The target is a DUF4925 domain-containing protein from an unclassified Parabacteroides. Its binding site is a largely helical surface, where methionines, leucines and other nonpolar residues lie beside small glycines and alanines, bordered by polar side chains. The binder is a helical miniprotein of 73 residues.

Target sequence: MSMKRLNWKVLFAALCMVVSFSACDGDDDKNNEQALLQGTWIVESFPTDNEALNALCPMVSTFINLDQTTFTYTADGKLNIHLVPANGEASDYAATYALGDKKLTLQVEAYPLTLDVVSITEKTMKLETTISPQMLAILMLTIQEAYPEIGGMLEGLVGDSLEKGLKITINQVKK

Starting binder sequence: SDIVKRFKKKLKEMYREGELVDMLEKIADALGPDRAEQVKNALISIISSDGDLDEEDREIAQLIREVFERANQ

Predicted structure:
Amino acid sequence: MSMKRLNWKVLFAALCMVVSFSACDGDDDKNNEQALLQGTWIVESFPTDNEALNALCPMVSTFINLDQTTFTYTADGKLNIHLVPANGEASDYAATYALGDKKLTLQVEAYPLTLDVVSITEKTMKLETTISPQMLAILMLTIQEAYPEIGGMLEGLVGDSLEKGLKITINQVKK
Amino acid sequence: SDIVKRFKKKLKEMYREGELVDMLEKIADALGPDRAEQVKNALISIISSDGDLDEEDREIAQLIREVFERANQ
């Protein structure tokens, strides 16, 4: 049994293994969306297409203080992730981003992540991504090895997502 | 173990704030009988994880059973 506690880097790395194809055609909306993106955002909610998992969302505060965790985009293509865990010291992670053709591509250390930009306004942003069945299986195995009680519960909740993947919508608000 | 303790602490917080039943009902309604039984047993295991159950722990464990039993017909 692993003595190492589950840490956010392992979970974040697993999420970043989802590689998205990026092909782009649009121009005018790109400039407006770039300006709208600038600033500091917090995650308000992250519903999925799995309703059993959605019901568990209130338990996320066990791991992360979402109200204090921020994503700050600047015009020079830089992103600062201010991660505030539920217990422990806050950390800042420098990343880069590119926005184009309704795709937000993040580069956090060595890990790329591409999200679909469903909508963005002066105050809100809706992003969307799908965790592949393969990546979801890896996350489940990692959690089950480290925390069997949590893993047993998650196995029951995940159901068909292990075959279809898990679509996540990330709703953010500007501070 | 630390993460399990935090999870248990959050369940107790939701119970005190009157939020726990709604969460449990949503979970039970979204699952079929076999998966609901699995999740019910796992939640009870989490509440029971530190051995000595206080009165609130027993109340929460009973509440988990009642909500899932109502959904399971």

At the outset, the binder's first helix lies against target Met59, Thr62 and Phe63, with its Phe7 also reaching target Ile150 and Met153. The second helix meets the region around target Ala55, and the third runs along target Gly152 to Leu157. All structures and changes in binding described here are computed predictions, not measurements. Mutations are always in the binder, and target residues are identified as such.

## Mutant 1: positions 6 and 10

The first mutant has tryptophan in place of Arg6 and glycine in place of Lys10, both in helix 1. The arginine rests on target Thr62 and Asn87, and the lysine on target Met59. The pair is predicted to be beneficial and becomes the best design so far. Trp6 lies against target Phe63, Gly10 only grazes the surface, and binder Glu13 now reaches target Thr62. Nonpolar packing and reduced bulk may seat the helix better, although this mutant cannot separate the two effects.

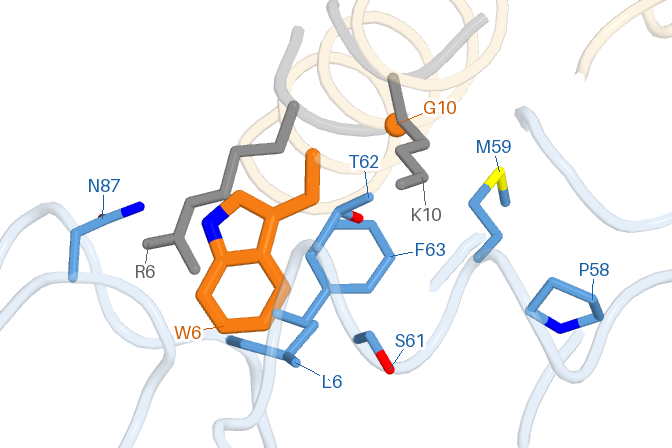
Tryptophan in place of Arg6 and glycine in place of Lys10 near target Met59, Thr62 and Phe63, with old side chains gray, new ones orange and target residues blue. Each close-up shows one of several predicted models, with close polar atoms joined by dashes; the text follows the consensus of the predictions, so the two can differ.

## Mutant 2: positions 6 and 35

Leucine in place of Trp6 is combined with serine in place of Arg35. The tryptophan contacts target Phe63, while the arginine, in helix 3, lies over target Gly156 and Gly159 and forms a salt bridge with target Asp160. The prediction is strongly deleterious. No reliable bound arrangement emerges, so the loss cannot be traced to either position.

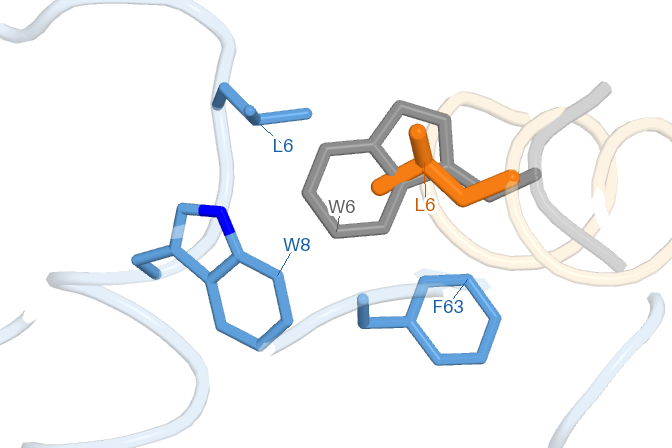
Leucine in place of Trp6, beside target Leu6, Trp8 and Phe63.

## Mutant 3: positions 11 and 38

This mutant carries histidine in place of Leu11, which brushes target Met59, and lysine in place of Gln38, which hydrogen-bonds to the backbone of target Gly152. Together they are predicted to be highly deleterious, and the binder cannot be placed with confidence. A polar ring near the methionine or a disrupted backbone bond could be responsible.

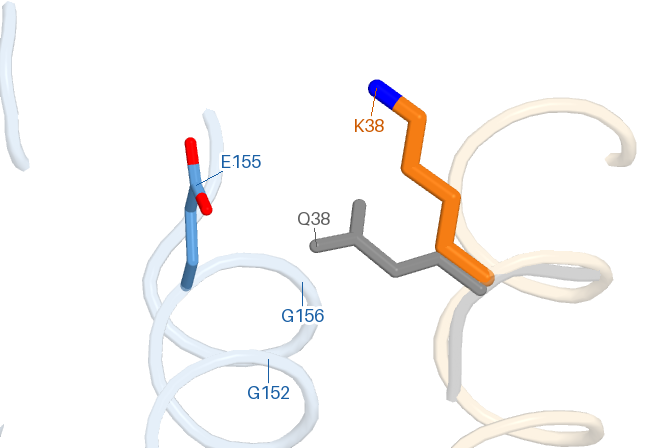
Lysine in place of Gln38, overlaid on the earlier design's pose near target Gly152, Glu155 and Gly156.

## Mutant 4: positions 23 and 39

Isoleucine in place of Met23 accompanies histidine in place of Val39. From helix 2 the methionine touches target Leu56, and from helix 3 the valine meets target Gly156 and Leu157. A large deleterious effect is predicted, with no dependable model of the complex. Histidine may be too large and polar for the valine's space, but the branched isoleucine could also contribute.

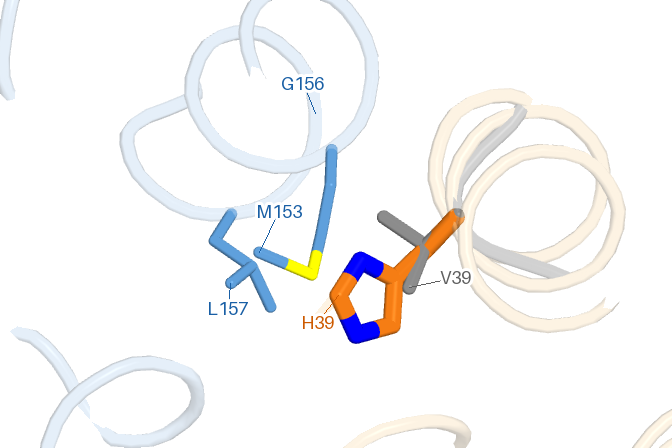
Histidine in place of Val39, superimposed on the earlier design's pose beside target Met153, Gly156 and Leu157.

## Mutant 5: position 2

Tyrosine in place of Asp2 alters a residue at the start of helix 1 that only skims target Lys4. The mutation is predicted to be deleterious. Tyr2 both lies against and hydrogen-bonds to target Arg5, while binder Arg35 loses contact with target Gly156. These contacts do not readily explain the result.

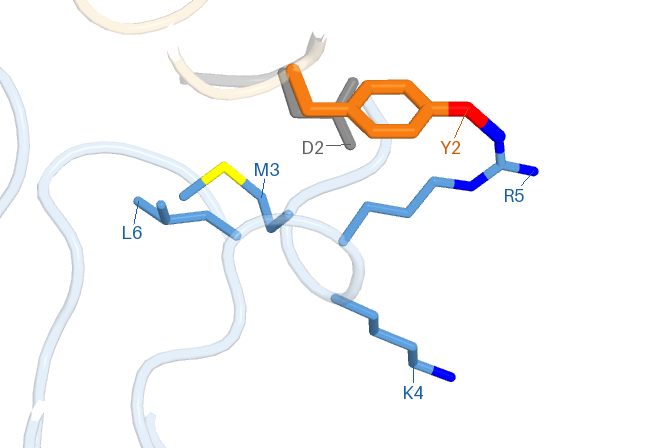
Tyrosine in place of Asp2, next to target Lys4 and Arg5.

## Mutant 6: position 27

Here the binder has arginine in place of Ile27, a helix 2 residue that sits on target Ala55 and Leu56. This single change is predicted to be severely deleterious and leaves the binding mode uncertain. A long, charged side chain is probably costly to bury against such a nonpolar patch.

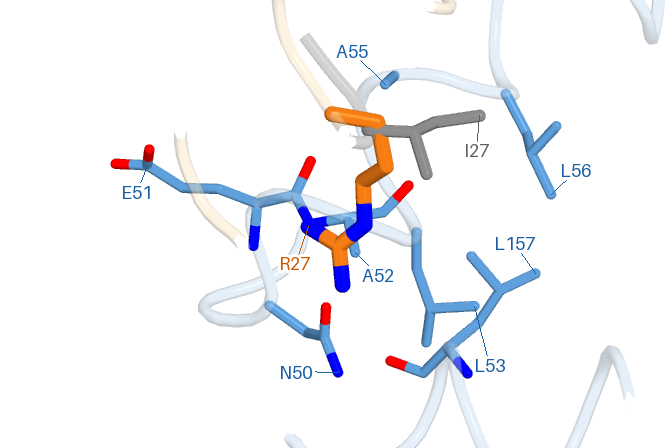
Arginine in place of Ile27, overlaid on the earlier design's pose near target Ala55, Leu56 and Leu157.

## Mutant 7: position 31

Methionine in place of Leu31 changes the loop after helix 2, where the leucine contacts target Ala52. The predicted effect is strongly deleterious. Met31 meets target Leu157 instead of the alanine. Since both side chains are nonpolar, shape seems to matter here, though the shifted contact hardly accounts for so large a loss.

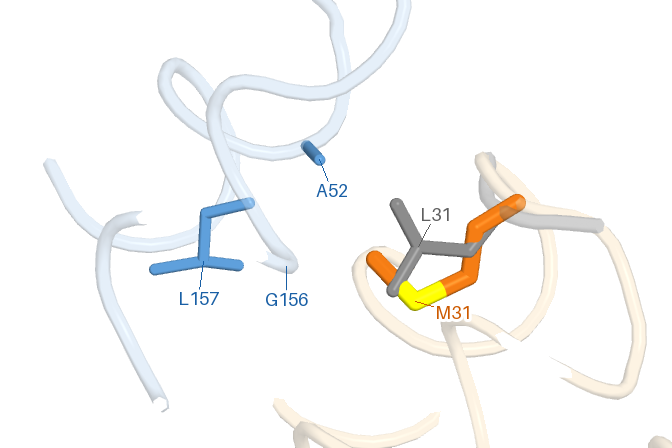
Methionine in place of Leu31, with target Ala52, Gly156 and Leu157.

## Mutant 8: position 6

Mutant 1, still the best design so far, receives methionine in place of Trp6, whose ring lies against target Phe63. The mutation is predicted to be beneficial and is carried forward. Met6 keeps that contact, and binder Leu11 settles onto target Met59, although binder Glu13 and Ile27 lose their packing against target Thr62 and Leu56, respectively. A slimmer, flexible side chain may fit the phenylalanine more easily than a rigid indole does.

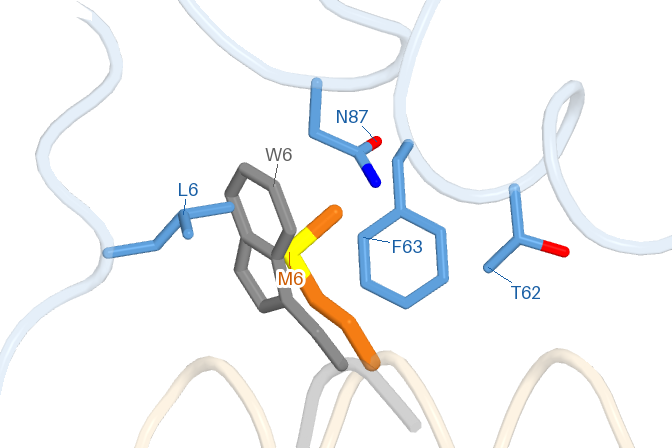
Methionine in place of Trp6, near target Thr62 and Phe63.

## Mutant 9: positions 6 and 35

Threonine in place of Met6 is paired with serine in place of Arg35. The methionine touches target Phe63, and the arginine target Gly156 and Gly159. This combination is predicted to be highly deleterious, and no credible complex is obtained. Ser35 is shared with mutant 2, which makes it suspect, but both mutants also change position 6, where threonine may be too short.

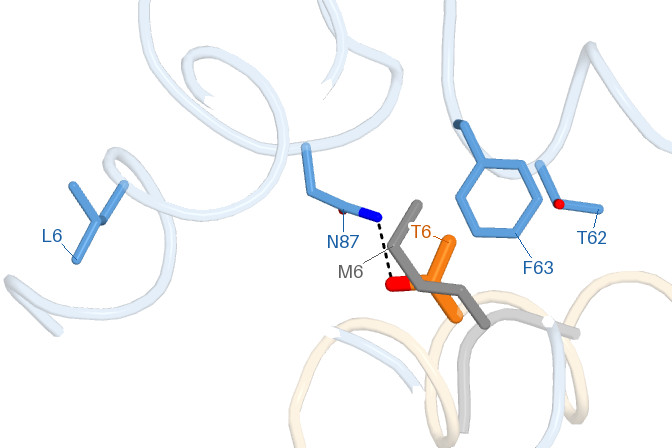
Threonine in place of Met6, near target Thr62, Phe63 and Asn87.

## Mutant 10: positions 11 and 43

The next mutations are phenylalanine in place of Leu11, which contacts target Met59 from helix 1, and methionine in place of Leu43, which contacts target Met153 from helix 3. Predicted to be beneficial, they join Met6 and Gly10 in the best design so far. Each new residue keeps its predecessor's partner, while binder Lys9 reaches target Thr62 and binder Ile27 regains target Leu56. Aromatic rings and flexible nonpolar chains both pack well against methionine, so either or both may improve the fit.

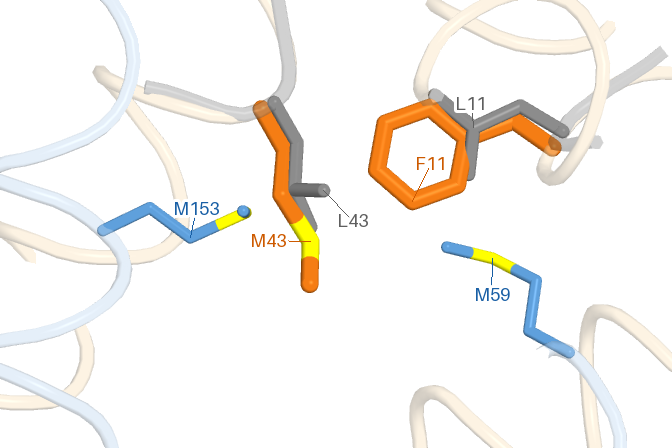
Phenylalanine in place of Leu11 and methionine in place of Leu43, with target Met59 and Met153.

## Mutant 11: position 10

Lysine in place of Gly10 restores the starting residue where glycine makes only glancing contact with target Met59 and Thr62. The reversion is predicted to be strongly deleterious. Lys10 lies on target Met59 and hydrogen-bonds to target Ser61, but binder Lys9 and Glu13 lose their interactions with target Thr62, and binder Met14 leaves target Met59. Glycine therefore seems useful because it leaves room for its neighbours to approach.

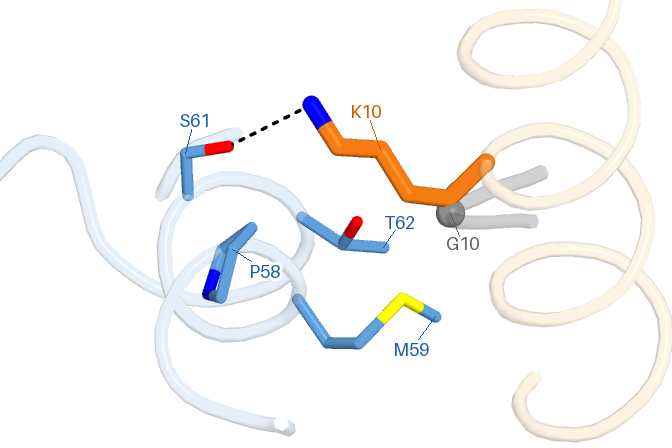
Lysine in place of Gly10, beside target Met59, Ser61 and Thr62.

## Mutant 12: positions 31 and 46

Valine in place of Leu31 comes with phenylalanine in place of Ile46, in helix 3. The old residues touch target Ala52 and Met153, respectively. The net effect is predicted to be neutral, and neither mutation is kept. Val31 makes little contact, whereas Phe46 spans target Ile150 and Met153. Among other shifts, binder Arg35 gains a hydrogen bond to the target backbone and binder Gln38 loses one, so gains and losses may cancel.

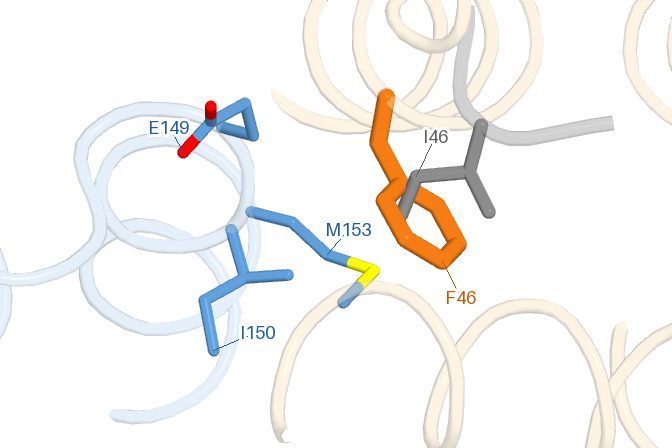
Phenylalanine in place of Ile46, near target Glu149, Ile150 and Met153.

## Mutant 13: positions 13 and 46

Two side chains are shortened, with aspartate in place of Glu13, which hydrogen-bonds to target Thr62, and valine in place of Ile46, which rests on target Met153. The prediction is neutral, so the best design so far stands. Asp13 preserves the hydrogen bond, while Val46 merely brushes target Glu149 and Ile150. Close packing at position 46 appears dispensable.

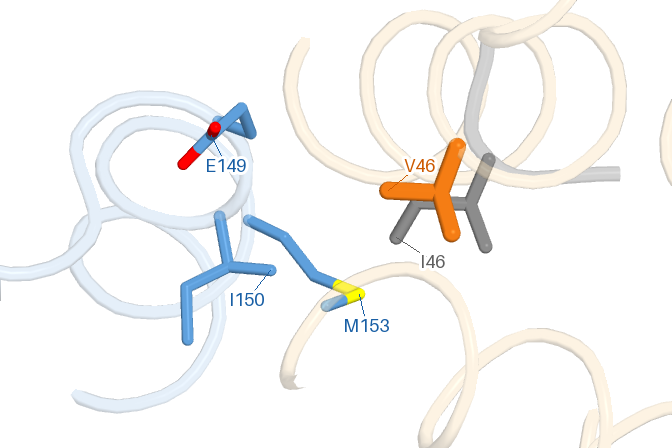
Valine in place of Ile46, near target Glu149, Ile150 and Met153.

## Mutant 14: positions 39 and 42

Helix 3 receives isoleucine in place of Val39, which meets target Gly156 and Leu157, and valine in place of Ala42, which meets target Met153. These mutations are predicted to be deleterious. The old contacts persist, and Ile39 adds one with target Met153, so lost packing is not the explanation. The extra bulk may instead crowd two closely opposed helices.

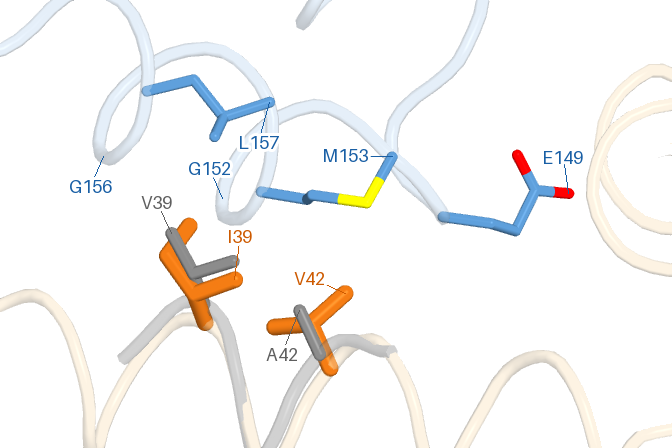
Isoleucine in place of Val39 and valine in place of Ala42, facing target Met153, Gly156 and Leu157.

## Mutant 15: position 35

Glutamine in place of Arg35 removes the charge from a residue that now lies against target Gly159. The change is predicted to be neutral and is not retained. Gln35 rests on target Gly156 instead, suggesting that a fairly long polar side chain suffices without a positive charge.

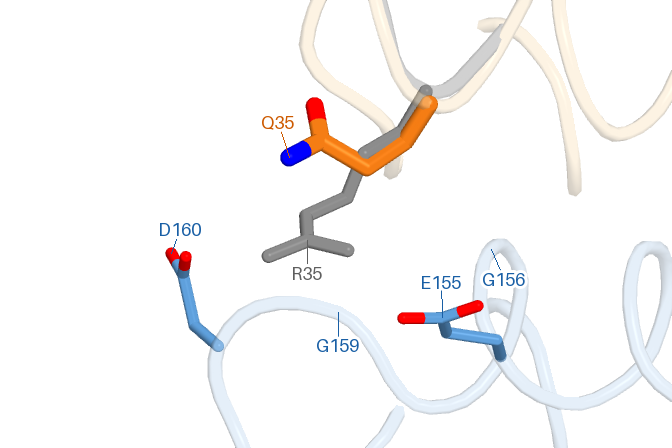
Glutamine in place of Arg35, near target Gly156, Gly159 and Asp160.

## Mutant 16: positions 6 and 23

Glutamine in place of Met6 is tested with phenylalanine in place of Met23. The first methionine contacts target Thr62 and Phe63, and the second target Ala55, Leu56 and Met59. The pair is predicted to be severely deleterious. Gln6 stays on target Phe63 and hydrogen-bonds to the backbone of target Thr62, but binder Lys9 and Glu13 lose their hold on that threonine. Phe23 exchanges target Ala55 for target Pro58. Either the polar amide or the rigid ring could be unsettling the fit.

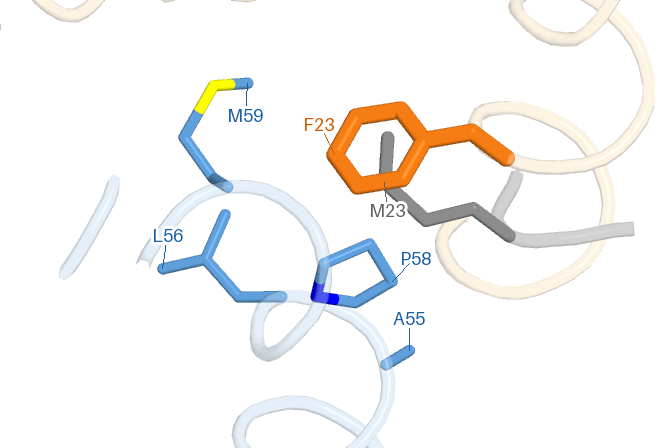
Phenylalanine in place of Met23, among target Ala55, Leu56, Pro58 and Met59.

## The resulting design

The best design overall is mutant 10, which is predicted to bind far better than the starting design. It has methionine in place of Arg6, glycine in place of Lys10, phenylalanine in place of Leu11 and methionine in place of Leu43, and its interface is modelled with confidence.

Final binder sequence: SDIVKMFKKGFKEMYREGELVDMLEKIADALGPDRAEQVKNAMISIISSDGDLDEEDREIAQLIREVFERANQ

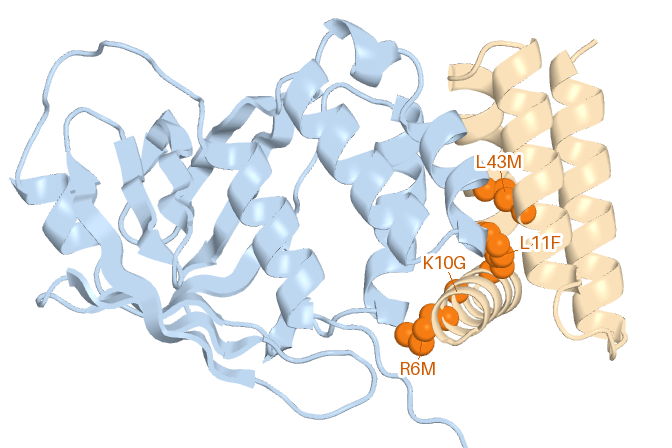
The final complex, with the target pale blue, the binder pale orange and the side chains that differ from the start as orange spheres.

The predictions favor a closely fitted nonpolar face over target Met59 and Met153. Binder Phe7 bridges the two, with Phe11, Met14 and Met23 on the former and Ala42 and Met43 on the latter, although Phe7 and Met14 are never varied. In helix 1, methionine is preferred to tryptophan at position 6, and glycine is strongly preferred to lysine at position 10. Elsewhere in the binder, the predictions support keeping nonpolar Ile27, leucine over methionine at position 31, and the compact pair Val39 and Ala42. Binder Glu13 and Gln38 supply hydrogen bonds, and positions 13, 35 and 46 allow some variation.

The clearest changes to avoid are long, charged side chains at positions 10 and 27. Tyrosine at position 2 and added bulk across positions 39 and 42 are also disfavored. Serine at 35, histidine at 11 or 39, and replacements for Met23 or Gln38 deserve caution, though the evidence comes only from paired mutations. On this surface, predicted binding seems to depend more on letting the helices sit close than on adding contacts to any one side chain.